A nanobody against a bacterial Bro-N domain-containing protein

The nanobody covers the N-terminal end of this bacterial Bro-N domain-containing protein: a short helix, an acidic turn, and a strand with an exposed edge, flanked by aromatic side chains.

Target: MTQQNAIKIFEEKKVRTVWDSETEEWYFSIVDVIAVLTDSDNPRRYWSDLKRKLSKEGSQLYAKIVQLKMPSGDGKYYKTDVATTEQLFRLIQSFLSL

Starting nanobody: QVQLVESGGGLVQTGDSLRLSCAASGRTSSIYAMGWFRQAPGKERELVAAIDWSDGSTYYADFAKGRFTISRDNAKNMLYLRMSSLKPEDTAVYYCAAAASFFDGGYLILKTYWGQGTQVTVSS

Predicted starting complex, target first:
Amino acid sequence: MTQQNAIKIFEEKKVRTVWDSETEEWYFSIVDVIAVLTDSDNPRRYWSDLKRKLSKEGSQLYAKIVQLKMPSGDGKYYKTDVATTEQLFRLIQSFLSL
Amino acid sequence: QVQLVESGGGLVQTGDSLRLSCAASGRTSSIYAMGWFRQAPGKERELVAAIDWSDGSTYYADFAKGRFTISRDNAKNMLYLRMSSLKPEDTAVYYCAAAASFFDGGYLILKTYWGQGTQVTVSS
Repeated sequence: MTQQNAIKIFEEKKVRTVWDSETEEWYFSIVDVIAVLTDSDNPRRYWSDLKRKLSKEGSQLYAKIVQLKMPSGDGKYYKTDVATTEQLFRLIQSFLSL
Repeated sequence: QVQLVESGGGLVQTGDSLRLSCAASGRTSSIYAMGWFRQAPGKERELVAAIDWSDGSTYYADFAKGRFTISRDNAKNMLYLRMSSLKPEDTAVYYCAAAASFFDGGYLILKTYWGQGTQVTVSS
């Protein structure tokens, strides 16, 4: 455990989630997860860059990412890239291998 | 949802040892890490040591390495800090902290709970 990682463990954060009754799965905002897991000052750009990389590689993981409407800071709902826990596990493995 | 109570602080002399304890209660199954912070008068709160609840890996600040040991007792929901070779610069209020997760209002919340603090004073 590094000093930087240890300090980040105690930073308060929240990740947008939504329960989908049709698939019976929890979905998580990918950008919010990146903000929790990485040192990026700009999680949206981090995700945008990773998406372009995955798209250029023809990744099956990228092809299965869906959008759901989630609340933003202004209280309005926007289409947001989301992932299940299984998809997040695969995403984390992908960007850790970068 | 998580309550933390520190104990074991006090007045000691340079070179002494002291063991701090932190009792966790409430929704303790949601805890994924715990640690000790300290705050001396006029200074910012600083991390002393941390332990990952899942794999038991530890972190120590440079000033604590070789002198302090963080440990846990999962059965009793206790966190400990054994401090040895204490110096006057270790004088501070020591806080137990727990990082926990829970779902609320369409969010996964990562929240830190704090104890009330226990005073450690090291005299020369």

Both chains are numbered sequentially, without an antibody numbering scheme. All structures and binding effects here are computed, not measured, and may be mistaken.

At the start, the target's F10 sits among binder F37, A50, A97, A99 and T112. CDR3 runs along the target strand, with binder G106, L108 and L110 making backbone hydrogen bonds to T17, V15 and K13 respectively. Each trial makes replacements in the parent, the best design up to that point.

1. The A33I/L108I variant is predicted to bind far less tightly than the parent, and no reliable pose emerges. Binder A33, in CDR1, only grazes target I9 and F10, while L108 pairs with target V15 and rests on F28. Isoleucine could crowd the first site, or its branch near the backbone could fit the second poorly; the trial cannot separate these.

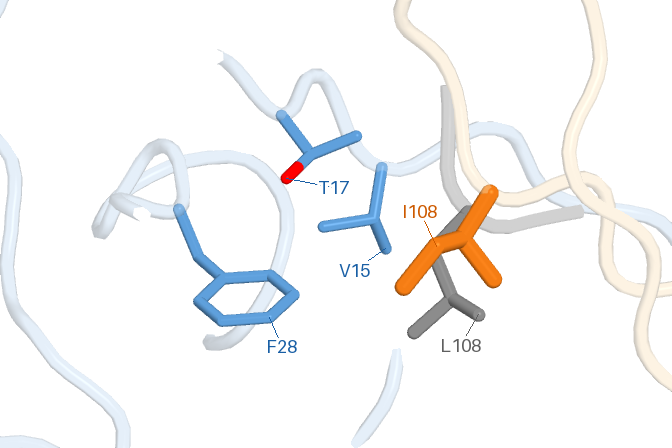
L108I beside target V15, T17 and F28, with the old side chain gray, the new one orange and target residues blue. In every panel, a dashed line is a polar contact in that particular model; the description keeps to bonds found in a majority of the models.

2. Scoring I109V/L110S suggests much poorer binding, again without a dependable pose. In the parent, I109 lies against target K14, and L110 against K13 and V36. Both replacements remove nonpolar surface from the paired strand, serine much more drastically, which may leave it poorly anchored.

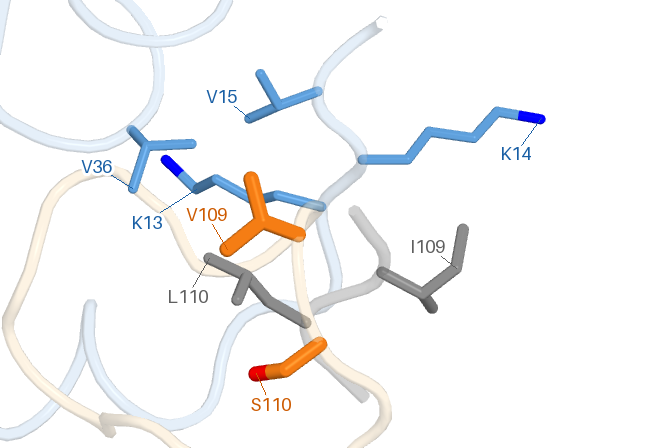
L110S and I109V overlaid on the parent's pose, with target K13, K14, V15 and V36.

3. Scoring of T58N/Y107F/L110I against the target places it below the parent in predicted binding. Without the hydroxyl, binder F107 keeps target K14 and R16 but loses V15. I110 retains leucine's contacts, N58 skims target M1 as threonine did, and binder Y32 gains a hydrogen bond to the I9 backbone. These small changes do not clearly explain the decline.

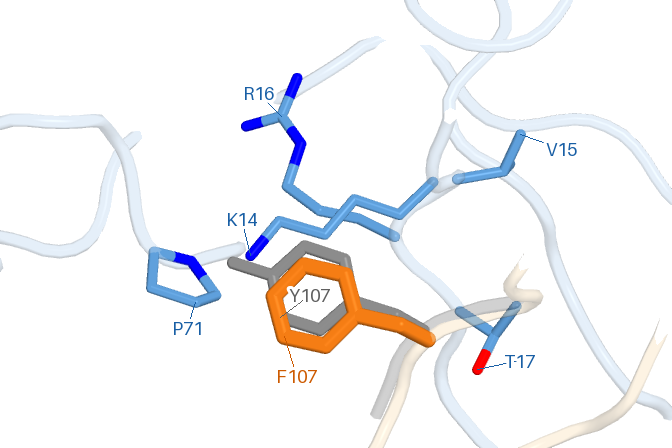
Y107F with target K14, V15, R16, T17 and P71.

4. The D52S/K111N variant is expected to bind less tightly than the parent. Binder K111 forms a salt bridge with target E12, which neutral asparagine can only lean on. In CDR2, position 52 trades a glancing contact with target M1 for others with Q93 and L96. Binder Y32 and S54 also reach that C-terminal region, while contacts with target T2, V15 and V36 drop away. Both the lost charge pair and an altered seating could contribute.

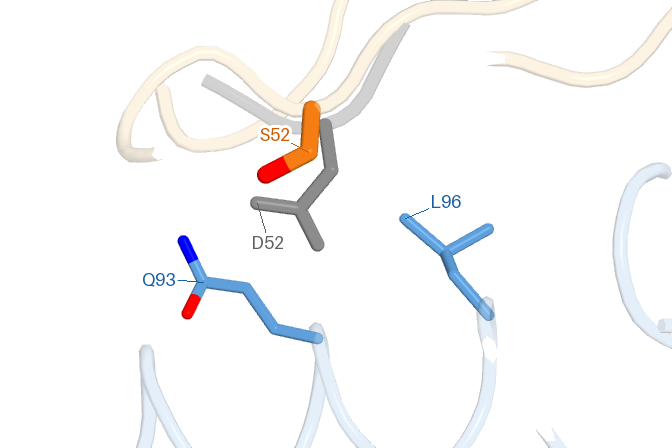
D52S near target Q93 and L96, with the parent overlaid on the variant's pose.

5. Scoring Y59A/F103H suggests better binding, and this becomes the parent. In CDR2, Y59 covers target M1, T2, Q3 and A6, whereas alanine touches only M1. In CDR3, F103 meets target T17, W26 and F28, whereas histidine keeps just W26. Binder Y32 settles against target I9, and L47 leaves A6. Since contact shrinks at both replaced positions, the gain may come from an easier fit, though neither replacement can claim it alone.

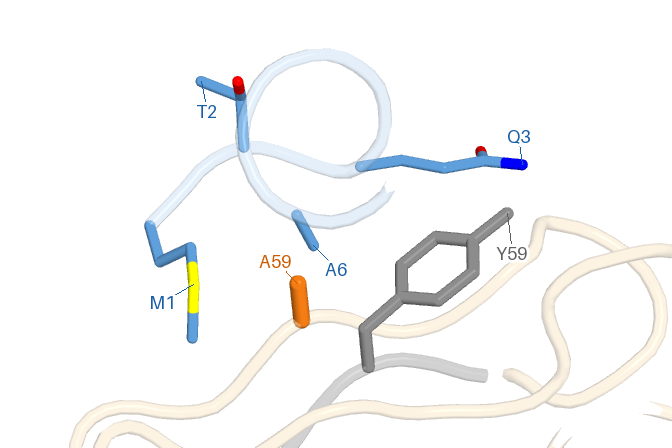
Y59A with target M1, T2, Q3 and A6.

6. Scoring of A59Y/H103F/L110A places its predicted binding below the parent's. The restored aromatics recover their earlier contacts. Binder A110 keeps the backbone bond to target K13 but cannot reach V36, and nearby I109 loses K14 while T112 loses its bond to E12. A short side chain may loosen this end of CDR3, although the two reversions could equally account for the result.

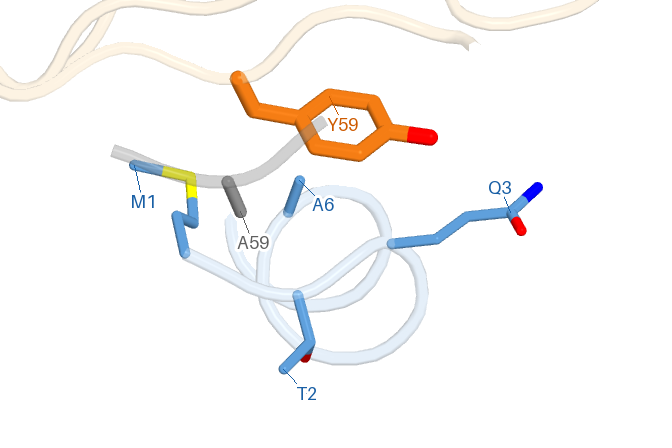
A59Y with target M1, T2, Q3 and A6.

7. The G35M/I51L variant is computed to bind much less tightly than the parent, and the pose shifts. Binder G35 lies at the fringe of target F10; methionine there contacts F89 instead. L51 loses isoleucine's faint touch on target M1. Binder A50 comes off F10, L47 off I7 and Y32 off I9, despite added CDR3 packing on V15 and E12. I suspect methionine takes up room the target helix needs.

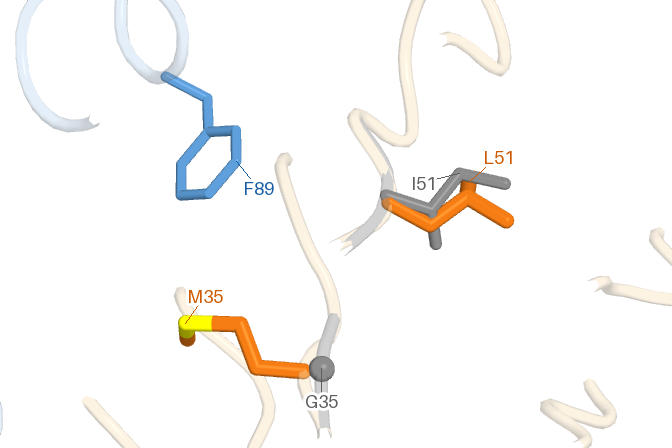
G35M and I51L with target F89, the parent overlaid on the variant's pose.

8. Scoring M34F/A59W suggests far poorer binding, with no convincing pose. Binder M34 hardly meets target F10, and this position usually points into the nanobody core, so phenylalanine may disturb CDR1 from within. Tryptophan at 59 puts a large ring where alanine rests against target M1. Either could be responsible.

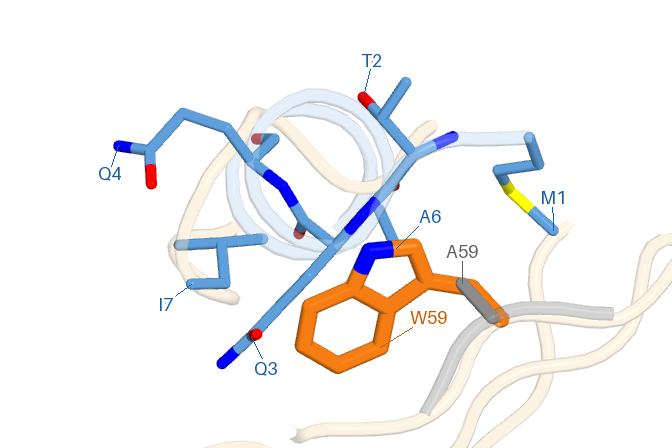
A59W overlaid on the parent's pose, with target M1, T2, Q3, Q4, A6 and I7.

9. Scoring of A100S/H103F against the target puts it below the parent in predicted binding. Neither residue at binder position 100 holds a steady contact. F103 regains target T17 and F28 alongside W26, and binder G106 adds a hydrogen bond to T17. The extra contact brings no net benefit, hinting that histidine suits 103 better, unless serine is harming the loop indirectly.

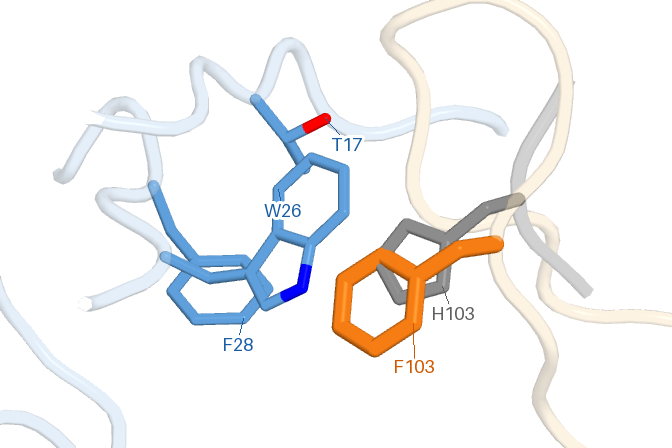
H103F with target T17, W26 and F28.

10. The L108Y/I109V variant is predicted to bind more tightly than the parent and takes its place. Binder Y108 preserves the backbone bond to target V15 and the packing on F28, now ring against ring. V109 only brushes target K13 and K14, and binder Y32 loses its packing on I9. The broader aromatic face is a plausible source of the gain, but it is not tested apart from valine.

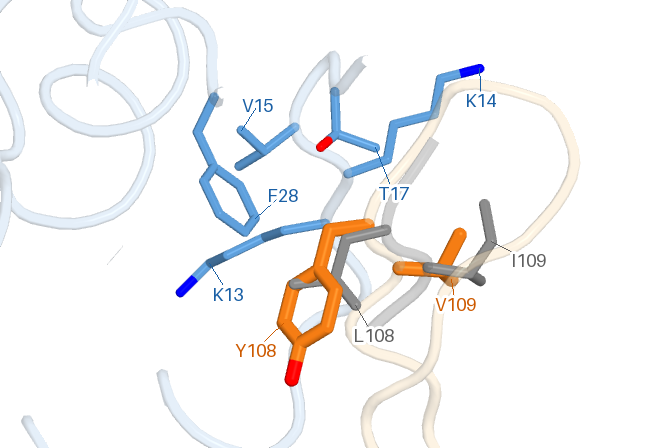
L108Y and I109V with target K13, K14, V15, T17 and F28.

11. Scoring A59Y/H103F suggests much poorer binding, and the complex has no reliable pose. In this parent, A59 touches target M1, and H103 meets both W26 and F28. The starting design accommodates both larger rings, so their effect seems to depend on context. Perhaps F103 and binder Y108 compete for room around target F28.

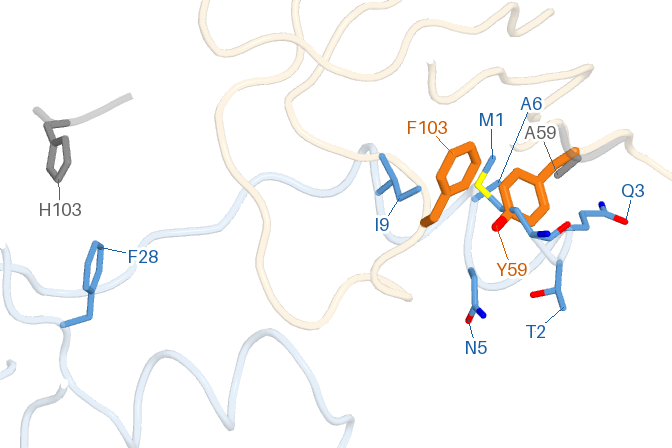
A59Y and H103F overlaid on the parent's pose, with target M1, T2, Q3, A6 and F28.

12. Scoring of T58I/T112D places its predicted binding far below the parent's, without a credible pose. Binder T58 is peripheral, just grazing target M1. T112 is central: it packs on target F10 and hydrogen bonds to that residue's backbone and to E12. Aspartate brings negative charge close to target E11 and E12, making repulsion a reasonable suspect.

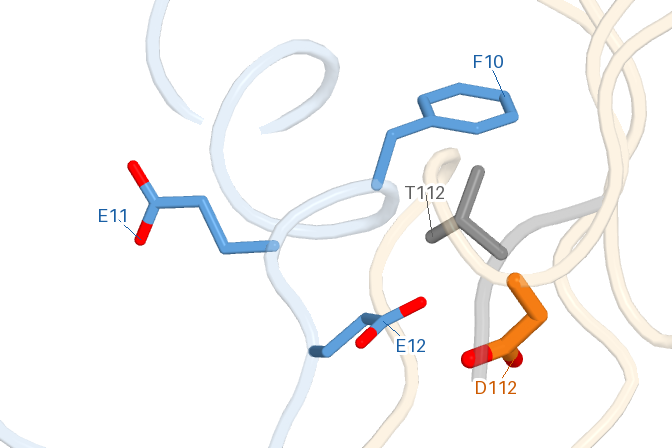
T112D overlaid on the parent's pose, with target F10, E11 and E12.

13. The A99Y/T112Y variant is expected to bind far less tightly than the parent, and it too finds no dependable pose. Binder A99 and T112 both line the pocket for target F10. Two tyrosines probably fill space that the target's own ring needs.

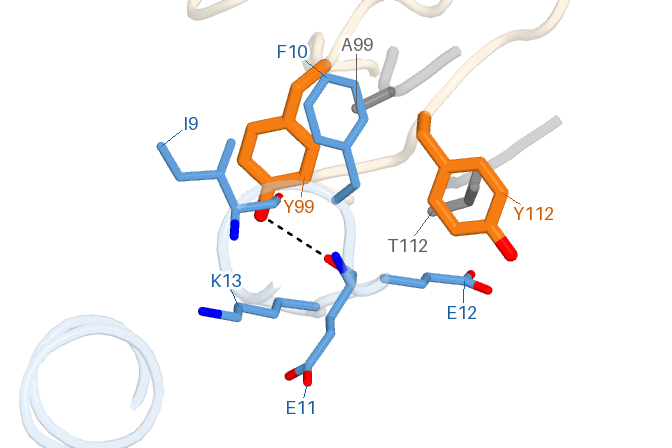
A99Y and T112Y with target I9, F10, E11, E12 and K13.

14. Scoring H103L/L110Q suggests much poorer binding. Binder L103 keeps target W26 but loses F28. Q110 holds its backbone bond and packing with target K13 but gives up V36. The strand stays paired, so the cost may lie in trading away a ring at one site and a nonpolar side chain at the other.

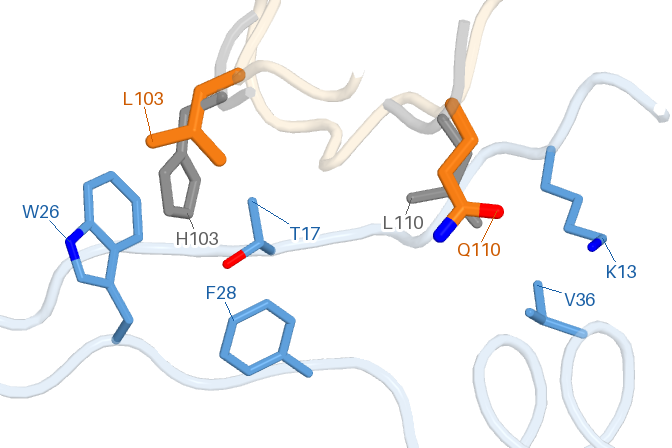
L110Q and H103L with target K13, T17, W26, F28 and V36.

15. Scoring of G106D/L110W/T112K places it above the parent in predicted binding, and all three replacements carry forward. Binder D106 keeps the backbone bond to target T17 and adds packing on P71. W110 gives up V36 but spreads across target K13, K14 and V15. K112 loses threonine's hydrogen bond to the F10 backbone, yet packs on F10 and E12 and keeps the backbone bond to E12. Its charge should suit this acidic turn, although no salt bridge appears. Binder Y32 also packs on target I9 and bonds to its backbone. The credit belongs to the set.

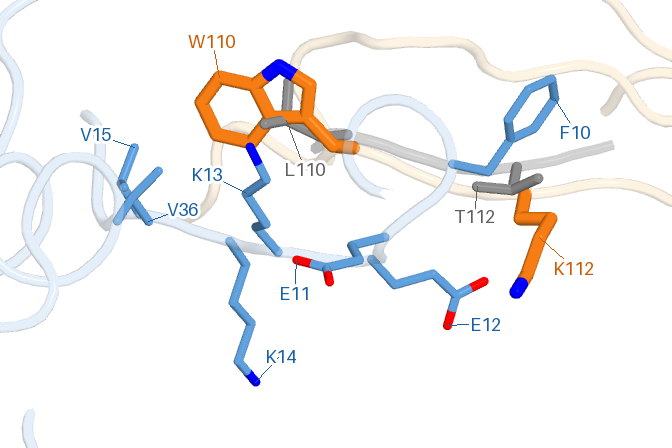
L110W and T112K with target F10, E11, E12, K13, K14, V15 and V36.

16. The D106H/Y108E variant is computed to bind far less tightly than the parent. Both backbone bonds survive, but binder H106 loses target P71, E108 loses tyrosine's packing on T17 and F28, and H103 also comes off F28. Glutamate is probably a poor partner for that aromatic surface, and backbone pairing alone appears insufficient.

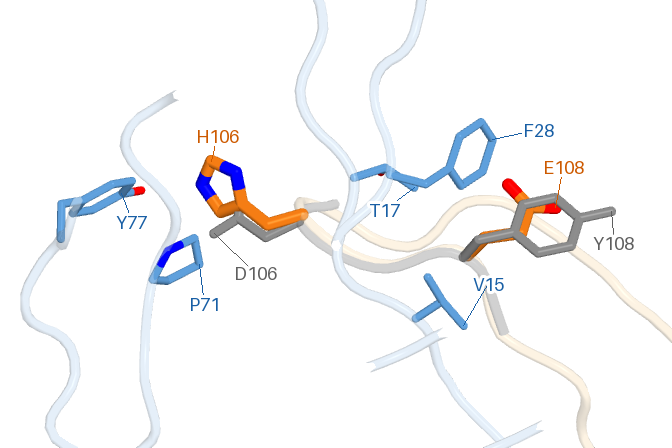
D106H and Y108E with target V15, T17, F28, P71 and Y77.

17. Scoring A59Y/H103F on this parent suggests much poorer binding, with no trustworthy pose. The replacements again put larger rings where A59 meets target M1 and H103 meets W26 and F28. As in trial 11, the predictions favor alanine and histidine as a pair.

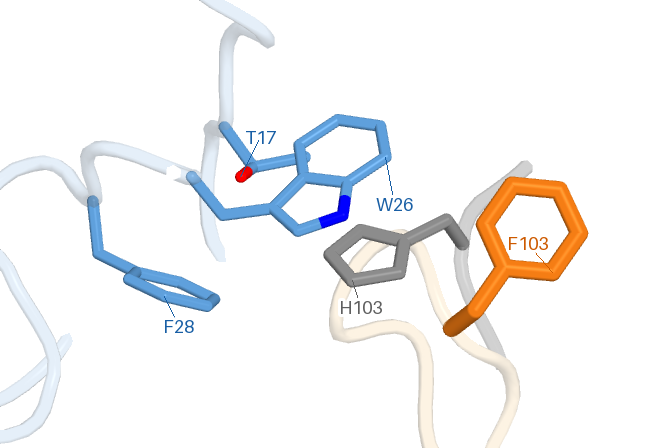
H103F overlaid on the parent's pose, with target T17, W26 and F28.

The best design is the one from trial 15, carrying Y59A/F103H/G106D/L108Y/I109V/L110W/T112K. It is predicted to bind far better than the starting nanobody, with a confidently modelled interface.

Final nanobody: QVQLVESGGGLVQTGDSLRLSCAASGRTSSIYAMGWFRQAPGKERELVAAIDWSDGSTAYADFAKGRFTISRDNAKNMLYLRMSSLKPEDTAVYYCAAAASFHDGDYYVWKKYWGQGTQVTVSS

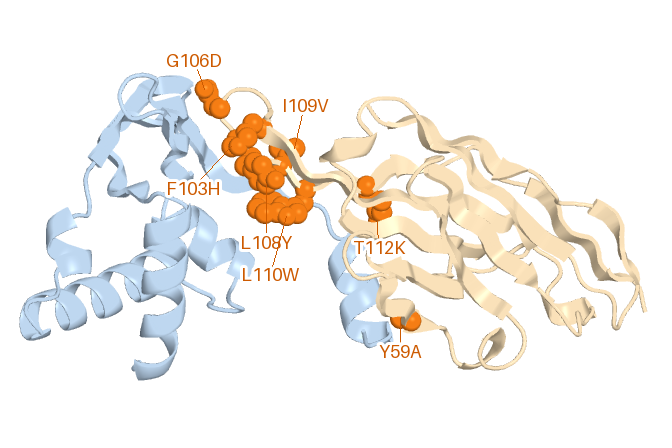
The final complex, with the target pale blue, the binder pale orange and side chains that differ from the start as orange spheres.

The predictions favor a binder that leaves room for target F10, in a pocket formed by F37, the alanines at 50, 97 and 99, and position 112. Binder Y32 and L47 support the neighboring helix at I9 and I7. Variants adding bulk around the pocket, at 33, 34, 35 or 99, all fare badly.

They also favor a CDR3 strand paired with target T17, V15 and K13 and well covered by side chains: aspartate at 106 against P71, tyrosine at 107 over K14 to R16, tyrosine at 108 on F28, and tryptophan at 110 along K13 to V15. Histidine at 103 beside target W26 and F28 goes with alanine at 59 by M1, and lysine at 112 suits the acidic turn. Since every trial changes several residues, these preferences are inferences from combinations. With that caution, the predictions argue against small or polar residues at 110, acids at 108 or 112, and large rings at 59 and 103 together.